# Recognition of a polar surface on an isochorismatase-like domain-containing protein

The surface covered by the binder was a largely polar patch of an isochorismatase-like domain-containing protein, where helix ends and loops met the termini of the modelled chain. Asparagines and charged side chains lay there beside a tyrosine.

Target sequence: MVLLVVDTQKALVNDELYNYNEFIDNIQLLIKKARENNVEVIYVVHDDGNGSGLTKGTDGFEVFEKFKPLSNEKLFVKSVNSAFKDTGLVEYLAENNEKDIIIVGLQTDKCINATVISGFEYGFNLIVPAFANSTINNNYMDSQKSYRYYNEFMWHERYAECISIEETIKRMDS

Starting sequence of the 79-residue helical minibinder: GSALVRLFLFIFSSLLALANEGSSLYRFLRQMLRMYNRLRKAARESGASDGEIDEELRQFSARAFRRLPRYIARAAKEQ

On the target, the patch comprised M1 and V2, R35 to E40, S71, N72, K74, Y92, L93, E95 to K99, and M172 to S174. Each candidate was made from the best design so far, called the parent, and compared with it. All structures, and all verdicts on whether binding rose, fell or held, were computed rather than measured.

## 1. F60Q

F60Q, in the binder's third helix, scored below the parent. An aromatic ring gave way to a smaller, polar amide. Neither design could be placed reliably on the target, so no contact explained the decline, and the starting design remained the parent.

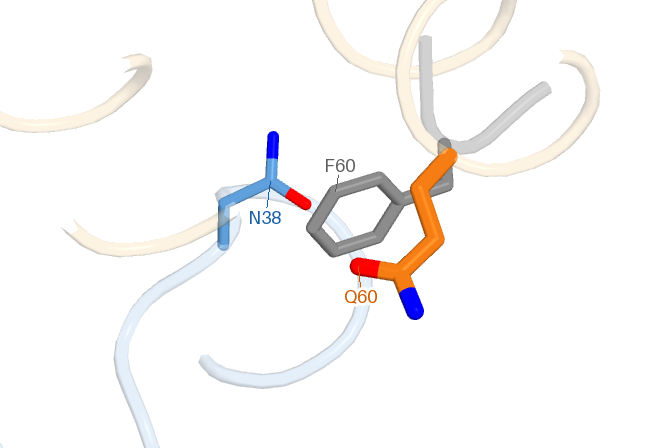
F60Q is shown near target N38, with the old side chain in gray, the new one in orange and the target in blue. Here and below, any dashes link polar atoms that lie close in one sampled model; the description keeps to bonds found in a majority of the models.

## 2. A42S/R66K

Predicted affinity was lower with A42S in the second helix and R66K in the third. One substitution added a hydroxyl to a small side chain, while the other kept a positive charge but removed the guanidinium group. The binding geometry remained uncertain, their effects could not be separated, and both were dropped.

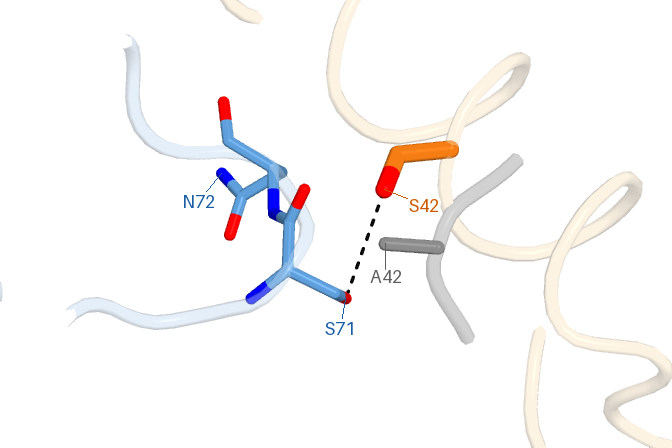
A42S is shown beside target S71 and N72.

## 3. R67E

With R67E in the third helix, computed binding went down. Reversing the charge may have been unfavorable here, although without a dependable model of either complex no target partner could be identified. The parent kept its arginine.

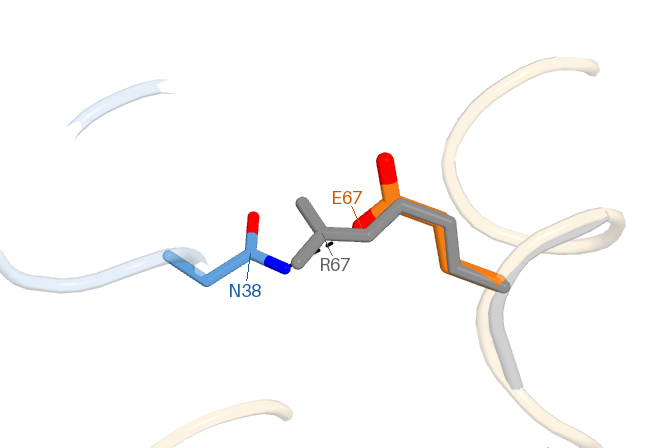
R67E is shown near target N38, with the old binder laid onto the new pose.

## 4. Q31R

The candidate carrying Q31R in the second helix scored below the parent and was set aside. A neutral amide became a longer, positively charged side chain. Because the binder's placement was unresolved, it was unclear whether size or charge mattered.

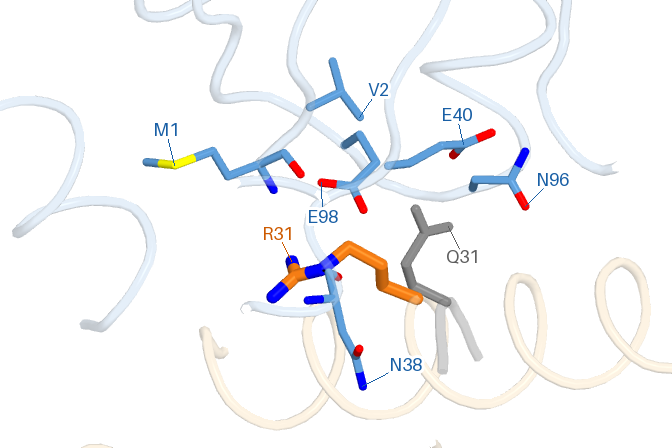
Q31R is shown among target M1, V2, N38, E40, N96 and E98.

## 5. R34P

R34P, also in the second helix, gave lower predicted affinity. Proline removed the charge and the backbone NH that normally hydrogen-bonds within a helix. Either loss could have contributed, but no trustworthy contacts were available to distinguish them. The parent was unchanged.

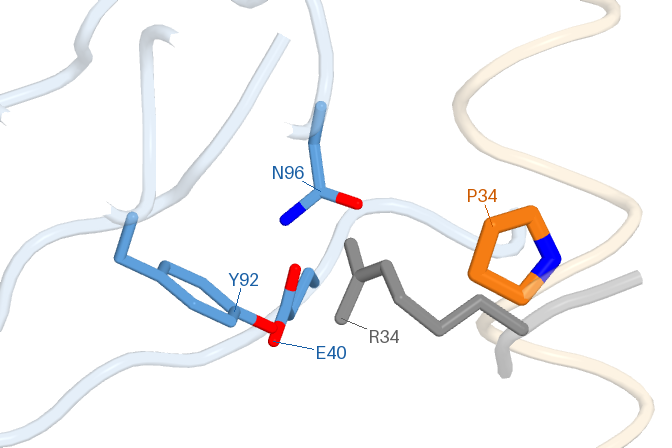
R34P is shown with target E40, Y92 and N96.

## 6. R34K

Computed binding went down when the same position received R34K. Lysine preserved the charge and suits a helix, which suggested that arginine's reach or its broader hydrogen-bonding group mattered. Neither complex was defined well enough to confirm this, and arginine stayed.

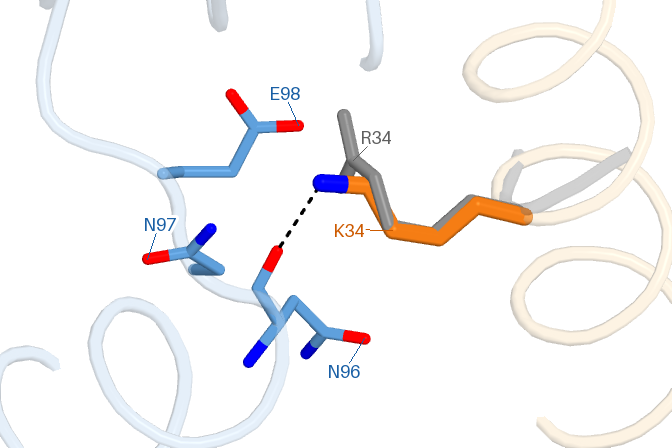
R34K is shown near target N96, N97 and E98, with the old binder superimposed on the new pose.

## 7. M32Q/R38N

M32Q/R38N, a pair of substitutions in the second helix, scored far above the parent. The binder now took up a well-defined position on the target. Binder Q32 hydrogen-bonded to both the backbone and the side chain of target N38, while the binder's own N38 only grazed target E40, N72, K74 and Y92.

Glutamine can both donate and accept hydrogen bonds, and plausibly suited the target's asparagine loop better than methionine had. Removing arginine may also have eased crowding, or repulsion from target K74. The gain belonged to the pair, and this candidate became the parent.

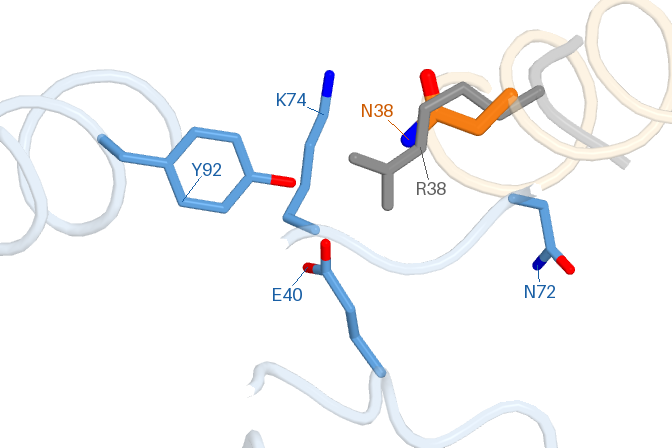
Binder R38N is shown with target E40, N72, K74 and Y92.

## 8. F60Y

Predicted affinity was far lower after F60Y in the third helix. In the parent, binder F60 rested against target N38 and hydrogen-bonded to it through its own backbone. With tyrosine, the complex no longer had a reliable arrangement. Since glutamine had also fared worse here, the position probably favored a wholly nonpolar side chain, whether for the interface or for the binder's fold. Phenylalanine was retained.

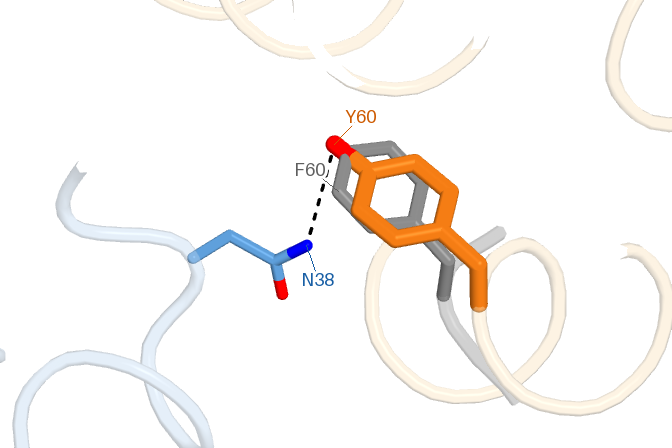
F60Y is shown beside target N38.

## 9. R67K

With R67K in the third helix, computed binding went up. Arginine had hydrogen-bonded to the backbone of target N37; lysine kept that bond and also reached the backbone of target M172. Its compact ammonium group may have fitted better between these separate stretches of chain, whose carbonyl oxygens would not have suited the glutamate tried earlier. Although neighboring binder R66 lost its hydrogen bond to target N37 and its salt bridge with target D173, the substitution was carried forward.

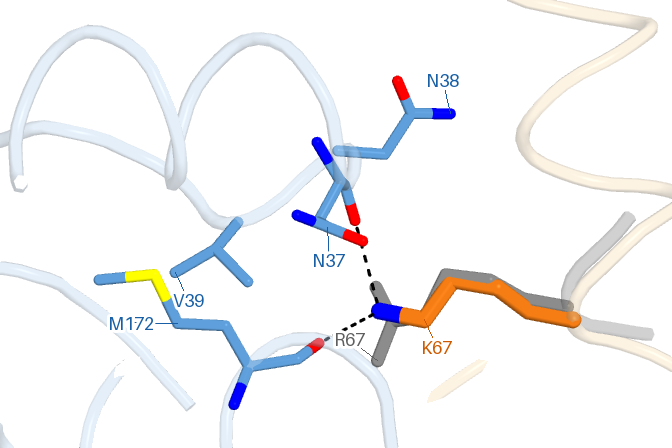
R67K is shown with target N37, N38, V39 and M172.

## 10. R30S/R34N

The second-helix combination R30S/R34N scored far below the parent. Binder R30 had hydrogen-bonded to the backbone of target E95. Binder R34 had formed salt bridges with target E40 and E98, and had both lain against and hydrogen-bonded to target Y92 and N96. Their shorter replacements scarcely reached the surface: S30 brushed target N97, and N34 brushed target E95 and N96.

Binder N38 gained a hydrogen bond to target N96, but binder R27 lost its packing against target N97, and binder Q31 and Q32 lost their bonds to the target backbone. The helix thus seemed to have loosened more widely. Neither substitution was kept.

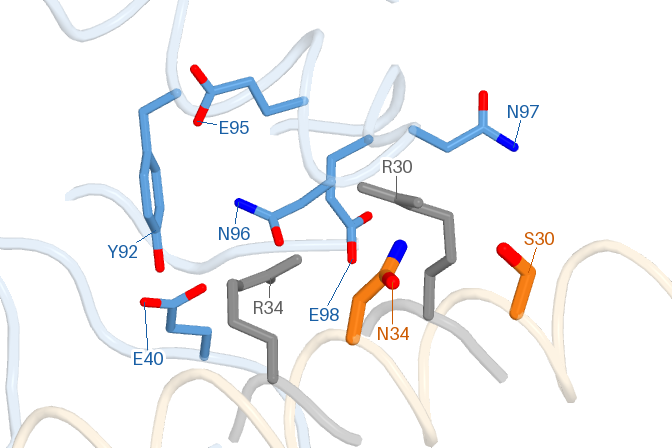
R30S/R34N is shown with target E40, Y92, E95, N96, N97 and E98.

## 11. R34L

R34L led to lower predicted affinity. Leucine preserved the packing against target Y92 and N96, but could not supply arginine's hydrogen bonds to them or its salt bridges with target E40 and E98. Elsewhere, binder Q31 lost a hydrogen bond to target E98, while binder R66 regained its salt bridge with target D173. Packing alone appeared insufficient on this acidic part of the surface, and the parent stood.

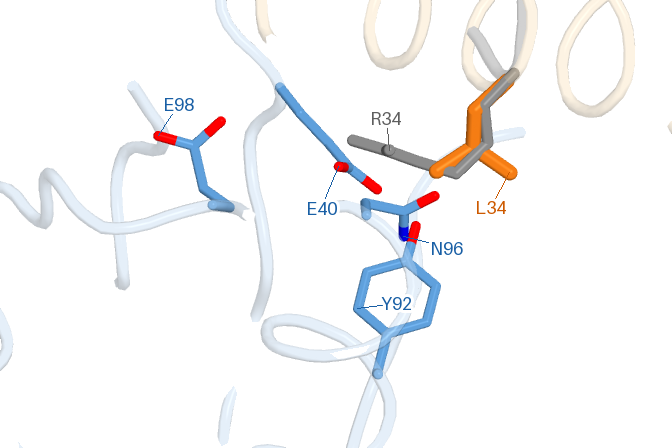
R34L is shown among target E40, Y92, N96 and E98.

## 12. Q32L

Computed binding went down sharply with Q32L in the second helix. Glutamine had nestled against target N38 and hydrogen-bonded to its backbone and side chain, whereas leucine made only marginal contact. Binder F60 lost its packing and hydrogen bond with that same asparagine, and binder R63 also lost its bond to it. New packing of binder N38 against target N72 did not compensate. This single substitution suggested that the amide of Q32 organized a network spanning the second and third helices. Glutamine remained in place.

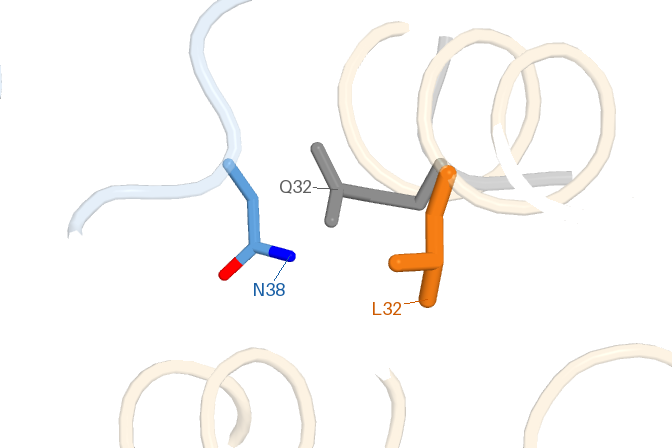
Q32L is shown beside target N38.

## 13. L39I

L39I, in the second helix, scored above the parent. Both isomers lay against target N72, so the direct contact did not explain the gain. Farther along the helix, binder R30 acquired a hydrogen bond to target N96, and binder R34 a salt bridge with target E95. Branching closer to the backbone may have adjusted how the helix sat. This candidate became the parent.

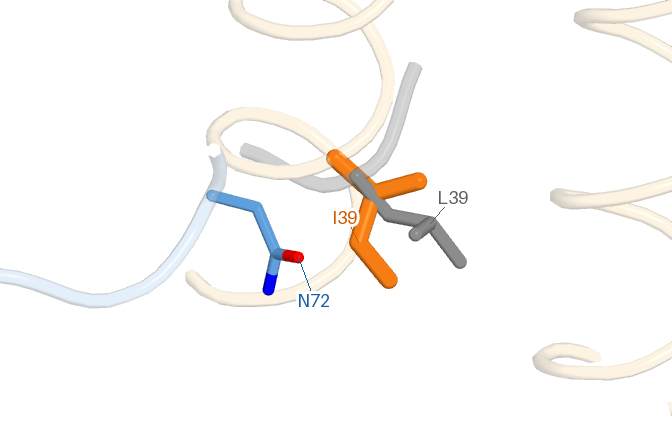
L39I is shown next to target N72.

## 14. Q31N

Predicted affinity was essentially unchanged by Q31N in the second helix. The shorter amide gave up a hydrogen bond to the backbone of target M1 and formed one to target E40, while binder Q32 gained packing against target N38. The exchange appeared roughly even, and the parent was retained.

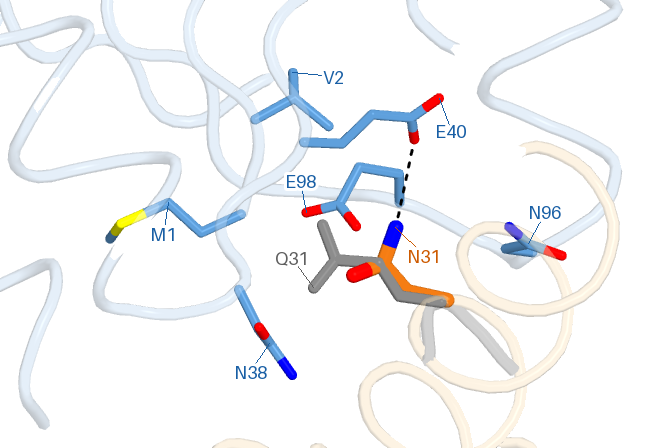
Q31N is shown among target M1, V2, N38, E40, N96 and E98.

## 15. R30L/K67L

With R30L/K67L, which placed a leucine in each of the second and third helices, computed binding went down steeply. Binder L30 still leaned on target N96 but lacked arginine's hydrogen bonds to that residue and to the backbone of target E95. Binder L67 rested against target N37, without lysine's bonds to the backbone of target N37 and M172.

Binder Q32 gained packing against target N38, but binder E21 lost its backbone hydrogen bond to target N97, and binder R27 its contact with target K99. The loss of hydrogen-bond donors was a likely cause, though the cost could not be divided between the substitutions. Both were discarded.

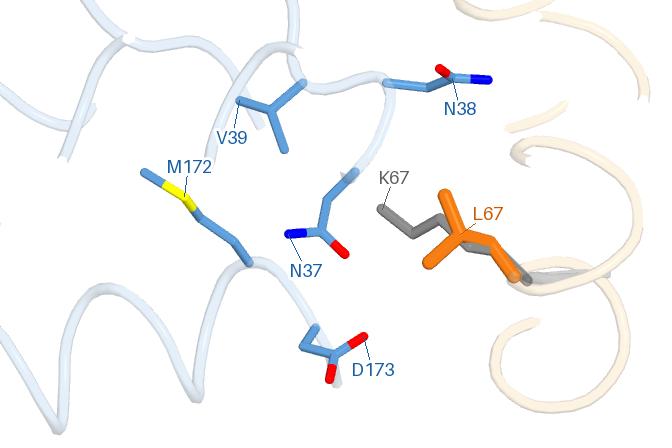
K67L is shown with target N37, N38, V39, M172 and D173.

## What the target asked of a binder

The best design was candidate 13, carrying M32Q/R38N/L39I/R67K. It scored far above the starting design, and its interface was predicted with confidence.

Final sequence: GSALVRLFLFIFSSLLALANEGSSLYRFLRQQLRMYNNIRKAARESGASDGEIDEELRQFSARAFRKLPRYIARAAKEQ

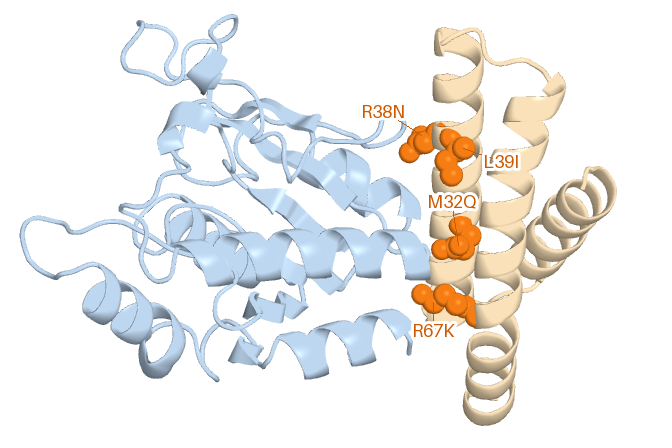
The whole final complex is shown with the target in pale blue, the binder in pale orange and the side chains that differ from the start as orange spheres.

The predictions favored a binder that met this polar surface with hydrogen-bonding side chains from its second and third helices. Around target N38, they favored glutamine at binder position 32 and phenylalanine at 60. Toward target Y92, E95 and N96, they favored arginine at 34 and probably at 30, which was only ever changed in pairs. Lysine was preferred at 67, bridging the backbone of target N37 and M172, while the untested binder residues R70, Y71 and R74 engaged the target's C terminus.

Near target N72, isoleucine was preferred to leucine at binder position 39; asparagine at 38 was supported only together with Q32. Position 31 accepted either neutral amide. The predictions disfavored arginine at 31, glutamate at 67, polar groups at 60, and every replacement tried at 34. They also argued consistently against exchanging the interface's hydrogen-bonding side chains for leucine, even where packing survived.